The site on this target, an archaeal PadR family transcriptional regulator, posed a mixed chemical problem. Aromatic and aliphatic side chains lay along a helix, next to small polar residues and lysines, so a binder had to cover a greasy surface while accommodating hydroxyl groups and positive charges nearby. The candidate was a 68-residue minibinder. All structures and outcomes described here were computational predictions, not measurements.

Target sequence: MSKSDILENVIAKDFRKGLLKFFILKMLDRVDMHGYAMMTKIEEVSGWKVSPGSLYPTLFNLSTQGFVKVKIVNMRKMFSLTTKGKNFIEQINSNFETGLNEINRIFNEL

Starting binder sequence: MKVRLFYDDDGEIEKIDILDDDGNIFGSFSIDDLGEDDPYLEADEYIIIDKDGNEYYKKEPSRIDLPR

Structure prediction before any mutation:
Amino acid sequence: MSKSDILENVIAKDFRKGLLKFFILKMLDRVDMHGYAMMTKIEEVSGWKVSPGSLYPTLFNLSTQGFVKVKIVNMRKMFSLTTKGKNFIEQINSNFETGLNEINRIFNEL
Amino acid sequence: MKVRLFYDDDGEIEKIDILDDDGNIFGSFSIDDLGEDDPYLEADEYIIIDKDGNEYYKKEPSRIDLPR
Repeated sequence: MSKSDILENVIAKDFRKGLLKFFILKMLDRVDMHGYAMMTKIEEVSGWKVSPGSLYPTLFNLSTQGFVKVKIVNMRKMFSLTTKGKNFIEQINSNFETGLNEINRIFNEL
Repeated sequence: MKVRLFYDDDGEIEKIDILDDDGNIFGSFSIDDLGEDDPYLEADEYIIIDKDGNEYYKKEPSRIDLPR
């Protein structure tokens, strides 16, 4: 990813931050993870350096919504999906493309 | 969301704790841990720790711009 791609995609930056919760749920659907591991995985896949300042508020909100649970393992927080979280990401996997198309439609009709 | 903000001698935020309902740290980060995508934080309750360690409390939904 080049510097010019970053500048040209200022809208994409805002979109990916809003999608961070879905990225987290997708990762936790595969394996329980520490916060650092989530940030590392997103960077490996996308080149986006997710910070703790984005990650932890998002995880907190997912936890309060009942999608994610946390426990302490070896003095570190380990995150996992609840049953509700697993059901939710299954719906997201089925509907992700449709959701993105709807956002595009709304933008074009304003 | 409830946060605890630590301020330095210059009156700038240097550290932020996100607190759960029991008052335990859910997550914590310093200004050195911020990325380019973290322009602000929204919270409903604030514990403010000034440079001298004095604690103040505010309960008001608001936005805090994070230093970069």

In the starting model, binder Met1, Ile18, Phe26 and Leu41 covered the target's helical patch around Tyr56, Pro57, Leu59 and Phe60, while binder Phe29 lay on target Pro52 and Gly53. An acidic binder loop, including Glu36, Asp37 and Asp38, faced the target's basic and polar residues. Each trial was built on the best design so far, called the working design, and compared with it.

## Trial 1: Asp38 to Asn

The Asp38 to Asn substitution was predicted to be neutral with respect to affinity. In its binder loop, the aspartate had hydrogen-bonded to target Ser51 and Ser54 and packed on Gly53. The uncharged amide only grazed Gly53 and Ser54. Losing those bonds cost nothing evident, which suggested that they contributed little net energy, as is common when water can replace a polar partner. Asp38 was retained.

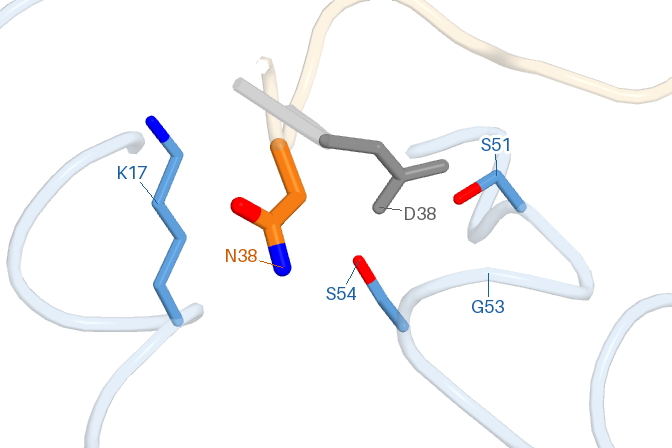
Binder Asp38 to Asn near target Lys17, Ser51, Gly53 and Ser54, with the old side chain gray, the new one orange and target residues blue. The close-ups each come from a single predicted structure, whose polar contacts are dashed; some don't hold up in repeat predictions, and the text doesn't count them.

## Trial 2: Gly27 to Phe

The Gly27 to Phe variant was set against the working design, and its predicted binding was indistinguishable. Glycine, in the binder's third strand, had scarcely reached target Tyr56, whereas the ring packed on both Tyr56 and Pro52. Binder Asp33 gained a backbone hydrogen bond with target Gly53, but binder Ile25 lost its backbone bond to target Lys77, and binder Phe26 left target Ser63. Gains and losses may have cancelled, and the substitution was not kept.

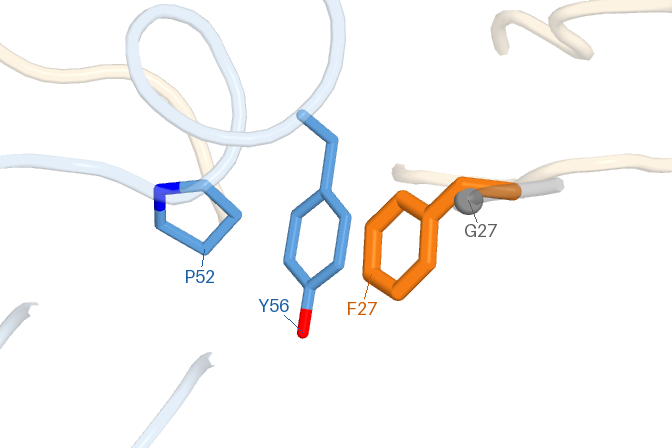
Binder Gly27 to Phe beside target Pro52 and Tyr56.

## Trial 3: Met1 to Ser

With Met1 changed to Ser, predicted binding went down. The methionine at the binder's N-terminus had rested on target Pro57 and Phe60. The variant could not be placed reliably on the target, so its contacts were unknown, but a short, polar serine would plausibly leave those nonpolar rings uncovered. Met1 stayed.

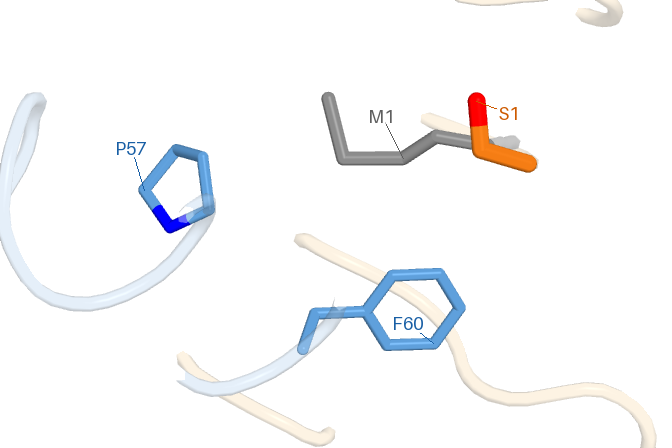
Binder Met1 to Ser with target Pro57 and Phe60.

## Trial 4: Asp33 to Glu

The Asp33 to Glu variant was modelled to bind more tightly than the working design. The aspartate, in a binder loop, had simply packed on target Pro52. Glutamate kept that contact and added a hydrogen bond to target Tyr36. The charge was unchanged, so the likely benefit was reach, with the extra methylene bringing the carboxylate to the tyrosine. Glu33 was carried forward.

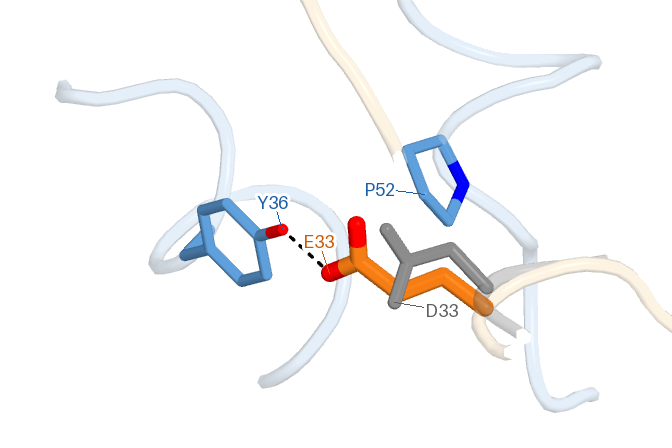
Binder Asp33 to Glu with target Tyr36 and Pro52.

## Trial 5: Gly35 to Asn

Changing Gly35 to Asn seemed to help predicted binding. Glycine at this binder loop position had only brushed target Ser51, while asparagine formed a hydrogen bond to the backbone of target Lys49. Asparagine tolerates many of the turn conformations that glycine adopts, so it may have added a polar anchor without straining the loop. Asn35 joined the working design.

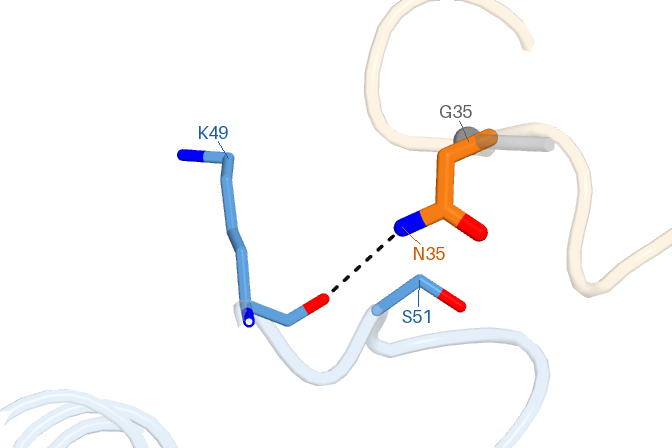
Binder Gly35 to Asn near target Lys49 and Ser51.

## Trial 6: Lys58 to Tyr

Against the target, the Lys58 to Tyr variant was predicted to perform worse than the working design. Neither side chain, in the binder's sixth strand, made a lasting contact with the target, so the interface offered no explanation. An effect on the binder's own fold was possible. Lys58 was retained.

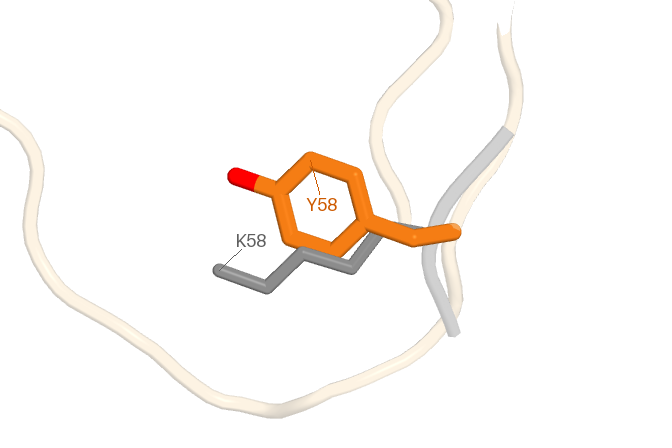
Binder Lys58 to Tyr, with no target residue close enough to be drawn.

## Trial 7: Ile25 to Asn, Phe26 to Asp, Phe29 to Tyr and Glu33 to Arg

Together, the Ile25 to Asn, Phe26 to Asp, Phe29 to Tyr and Glu33 to Arg substitutions sharply reduced predicted affinity, and no dependable pose emerged. Beforehand, binder Ile25 had made a backbone hydrogen bond to target Lys77, and Phe26 had packed on target Leu59, Phe60, Ser63 and Phe79. Binder Phe29 had covered target Pro52, Gly53 and Tyr56, and Glu33 had also touched Pro52.

Putting a carboxylate into the largely hydrophobic site of Phe26 was chemically suspect, as was reversing the charge at position 33, but the loss could not be assigned to any one substitution. All were discarded.

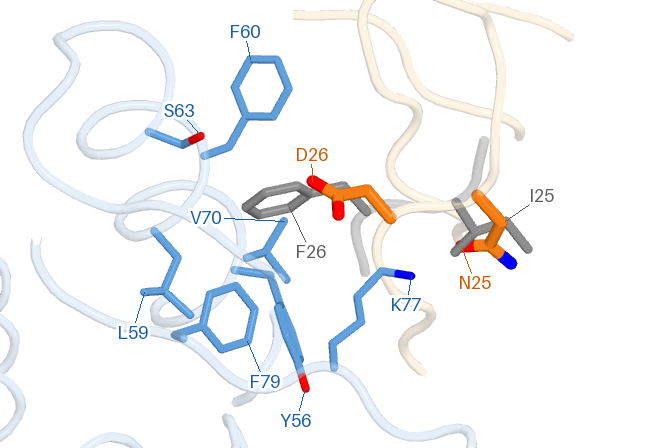
Binder Phe26 to Asp and Ile25 to Asn, laid onto the earlier design's pose, with target Tyr56, Leu59, Phe60, Ser63, Val70, Lys77 and Phe79.

## Trial 8: Asp32 to Glu

When the Asp32 to Glu variant was compared with the working design, its computed binding was about the same. Neither acid at this binder loop position engaged the target steadily. The same lengthening had helped at neighbouring position 33, but here the carboxylate apparently had no partner to reach. Asp32 stayed.

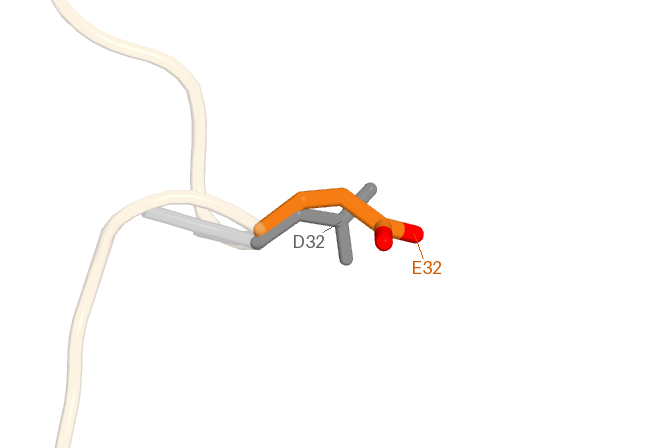
Binder Asp32 to Glu, with no target residue near enough to show.

## Trial 9: Leu19 to Phe

On changing Leu19 to Phe, predicted binding fell steeply. This residue in the binder's second strand made only glancing contact with target Phe60, both before and after, so the contacts did not account for the drop. The bulkier ring might have disturbed packing within the binder. Leu19 was retained.

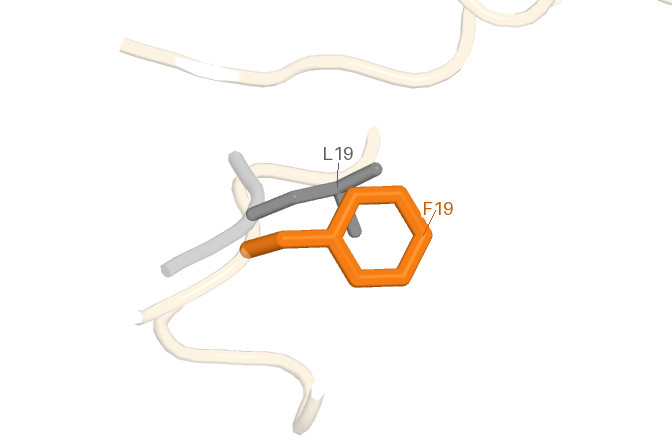
Binder Leu19 to Phe, shown without any target residues.

## Trial 10: Met1 to Phe, Leu19 to Ile, Ile25 to Val and Phe29 to Leu

The variant combining Met1 to Phe, Leu19 to Ile, Ile25 to Val and Phe29 to Leu was predicted to bind far less tightly than the working design. Its position on the target was uncertain. Previously, binder Met1 had packed on target Pro57 and Phe60, Leu19 had skimmed Phe60, the Ile25 backbone had bonded to Lys77, and Phe29 had covered Pro52, Gly53 and Tyr56. Every replacement was hydrophobic, suggesting that shape mattered as well, though this trial could not single out a cause. None was kept.

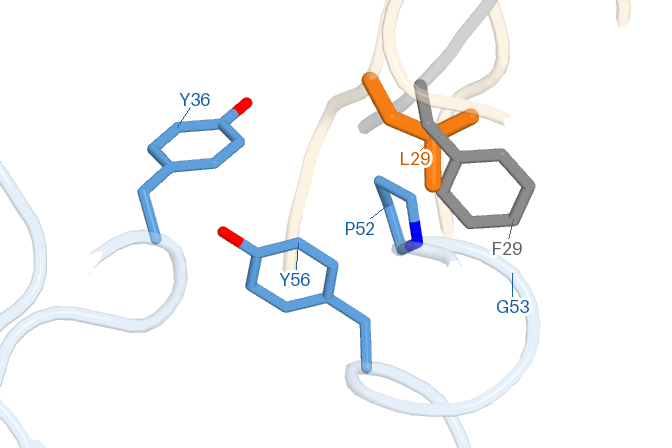
Binder Phe29 to Leu, one of this trial's substitutions, with target Tyr36, Pro52, Gly53 and Tyr56.

## Trial 11: Gly27 to Ala

Changing Gly27 to Ala appeared to help binding in the model. The added methyl turned a marginal contact with target Tyr56 into real packing. Binder Phe26 lost touch with target Ser63, but the backbone bond from binder Ile25 to target Lys77, lost with phenylalanine at position 27, survived. A methyl seemed enough to fill the gap with little displacement of its neighbours. Ala27 was carried forward.

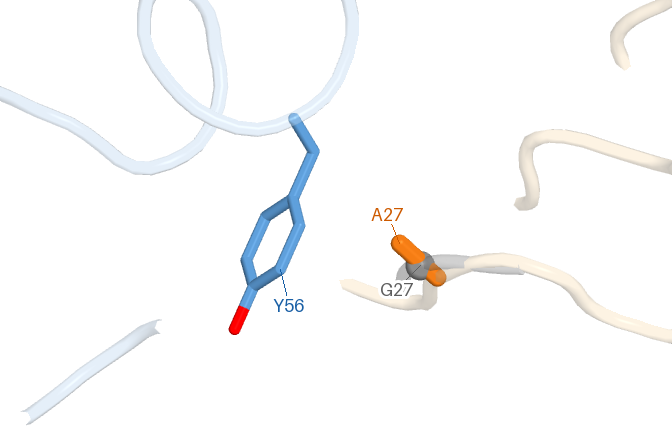
Binder Gly27 to Ala beside target Tyr56.

## Trial 12: Met1 to Phe

The Met1 to Phe variant performed far worse than the working design in predicted binding. The ring still packed on target Pro57 and Phe60, and binder Phe26 gained contact with target Tyr56. However, binder Ile18 came off target Phe60, and binder Asp38 lost its hydrogen bond to the backbone of target Ser54. Taken with the serine result, this suggested that the position needed nonpolar bulk flexible enough to share the surface with Ile18. Met1 was retained.

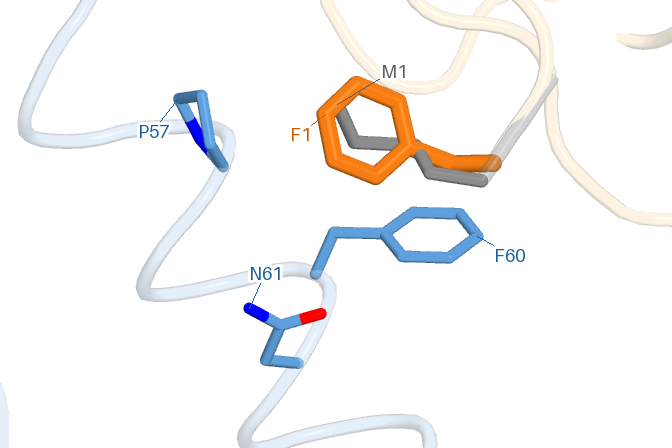
Binder Met1 to Phe with target Pro57, Phe60 and Asn61.

## Trial 13: Ile18 to Asp

The Ile18 to Asp substitution greatly reduced predicted affinity. From the binder's second strand, isoleucine had packed on target Tyr56, Pro57 and Phe60, at the heart of the hydrophobic patch. No trustworthy pose was obtained for the variant. Burying a carboxylate there would probably mean stripping away its water without supplying a countercharge. Ile18 stayed.

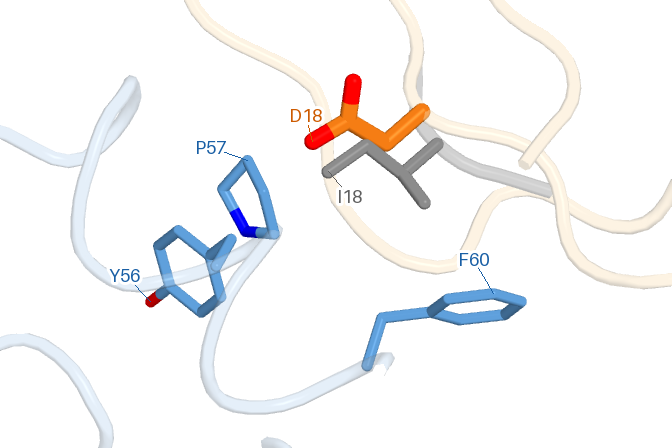
Binder Ile18 to Asp with target Tyr56, Pro57 and Phe60.

## Trial 14: Asp22 to Asn, Ile31 to Val, Pro39 to Glu and Asp65 to Glu

The variant carrying Asp22 to Asn, Ile31 to Val, Pro39 to Glu and Asp65 to Glu was set against the working design, and its predicted binding was superior. Binder positions 22, 31 and 39 lay in loops, and position 65 in the seventh strand. None held a persistent target contact before or after, leaving the gain unexplained and no single substitution to credit. The whole set was adopted.

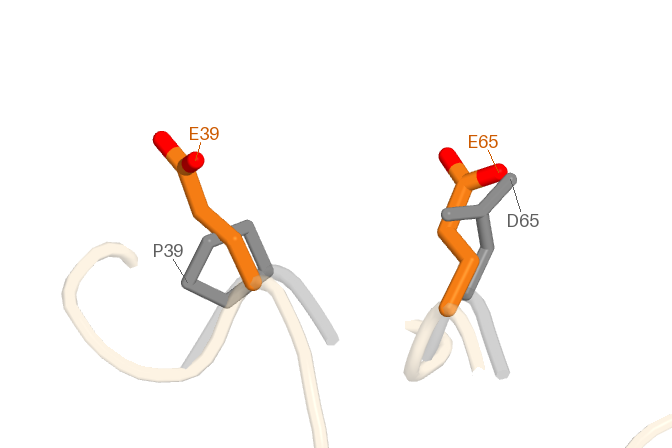
Binder Pro39 to Glu and Asp65 to Glu, with no target residue close enough to be drawn.

## Trial 15: Ile18 to Val

With Ile18 changed to Val, predicted binding went down. Valine kept the contact with target Phe60 but no longer reached Tyr56 or Pro57, and binder Asp38 stopped packing on target Gly53. Valine is also nonpolar and branched, just a carbon shorter, so the full length of isoleucine appeared necessary to span the patch. Ile18 was retained.

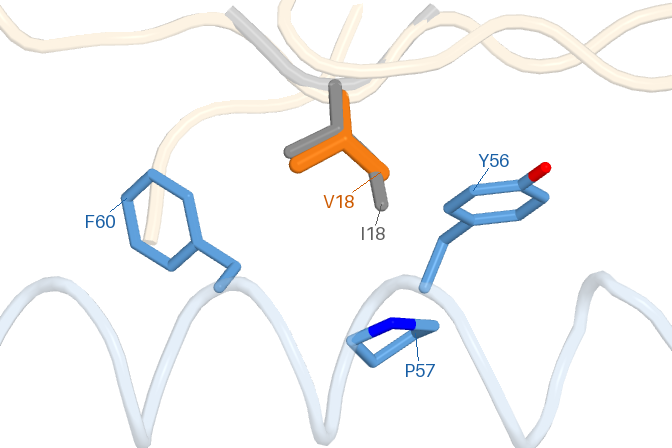
Binder Ile18 to Val with target Tyr56, Pro57 and Phe60.

## Trial 16: Leu34 to Ser

The Leu34 to Ser variant was computed to bind less tightly than the working design. Leucine had lightly touched target Ser51 and Gly53, and serine grazed only Ser51. The larger changes came further along the binder loop. Asp37 lost its salt bridge with target Lys17 and its hydrogen bond to target Trp48, while Asp38 lost its bond to target Ser51. New hydrogen bonds from binder Glu39 to target Ser51 and Ser54 did not compensate. Leu34 may have been bracing the loop, and it was kept.

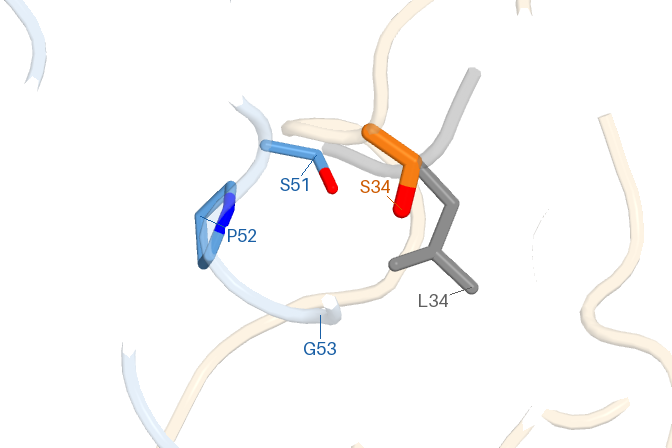
Binder Leu34 to Ser near target Ser51, Pro52 and Gly53.

## Trial 17: Ala27 to Ile

Changing Ala27 to Ile seemed to hurt predicted binding badly. Isoleucine still packed on target Tyr56 and also reached Lys77, and binder Phe26 gained contact with target Val70, but binder Asp37 lost its salt bridge with target Lys17. The branched side chain may have shifted how the binder sat. Size alone was an incomplete explanation, since the larger phenylalanine had matched glycine in an earlier design. Ala27 stayed.

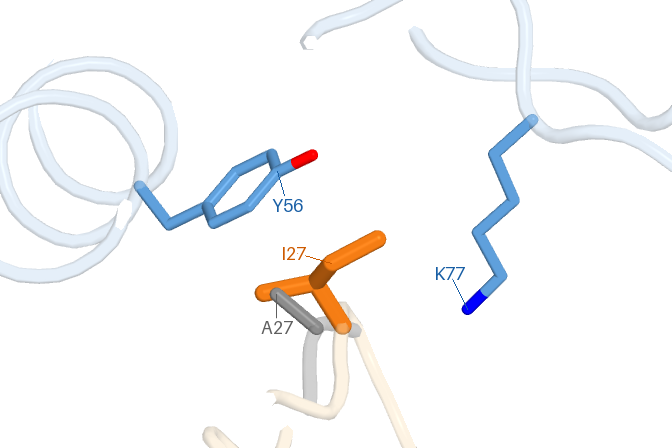
Binder Ala27 to Ile with target Tyr56 and Lys77.

## Trial 18: Phe29 to Leu

Against the target, the Phe29 to Leu variant was predicted to fare much worse than the working design. Leucine, in the binder's third strand, kept contact with target Pro52 and Tyr56 but lost Gly53, and binder Glu33 lost its hydrogen bond to target Tyr36. A flat ring can lie close to the backbone exposed at a glycine, a fit that leucine probably could not reproduce. Phe29 was retained.

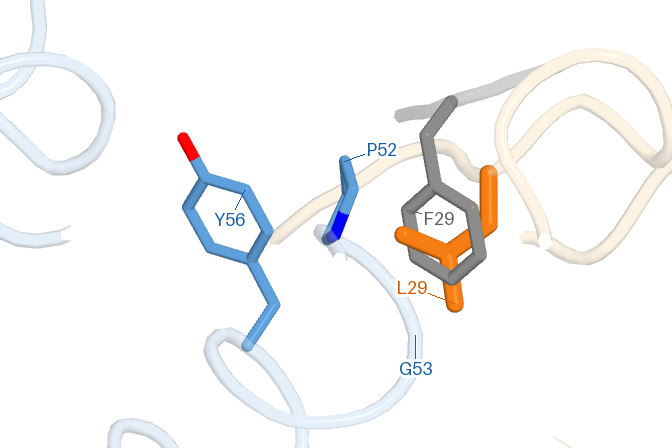
Binder Phe29 to Leu with target Pro52, Gly53 and Tyr56.

## The final design and what the target favored

The best design overall was the one from trial 14, with a confidently modelled interface and predicted binding far better than at the start. It carried Asp22 to Asn, Gly27 to Ala, Ile31 to Val, Asp33 to Glu, Gly35 to Asn, Pro39 to Glu and Asp65 to Glu.

Final binder sequence: MKVRLFYDDDGEIEKIDILDDNGNIFASFSVDELNEDDEYLEADEYIIIDKDGNEYYKKEPSRIELPR

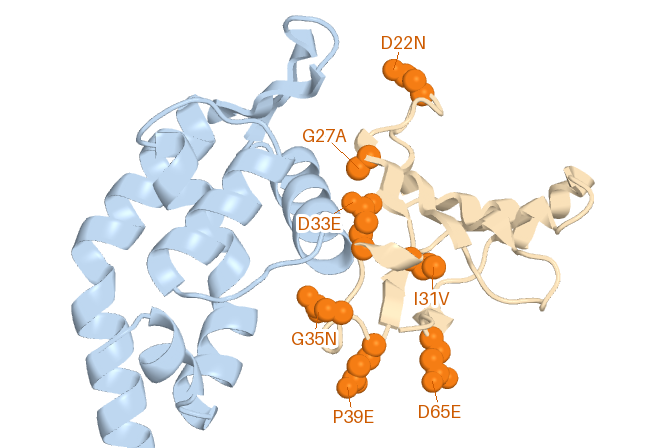
The whole final complex, with the target pale blue, the binder pale orange and side chains that differ from the start as orange spheres.

The predictions favored a closely fitted nonpolar surface over target Pro52, Gly53, Tyr56, Pro57 and Phe60. On the binder, that meant flexible methionine at position 1, full-length isoleucine at 18, small alanine at 27 and an aromatic ring at 29. Binder Phe26 extended the surface to target Leu59 and Phe79, beside the Ile25 backbone bond to target Lys77, although neither binder position was tested alone.

Around that core, the predictions favored polar groups that could reach a partner: binder Glu33 for target Tyr36 and binder Asn35 for the target Lys49 backbone. Binder Asp37, never itself varied, paired with target Lys17 and Trp48, while position 38 tolerated an acid or an amide. Leucines at 19 and 34 and lysine at 58 were preferred to the replacements tried, despite little or no direct contact. The changes to avoid were charge or small polar groups in the hydrophobic patch, trimming Ile18 or Phe29, and adding bulk at positions 1 or 27 that unsettled contacts elsewhere.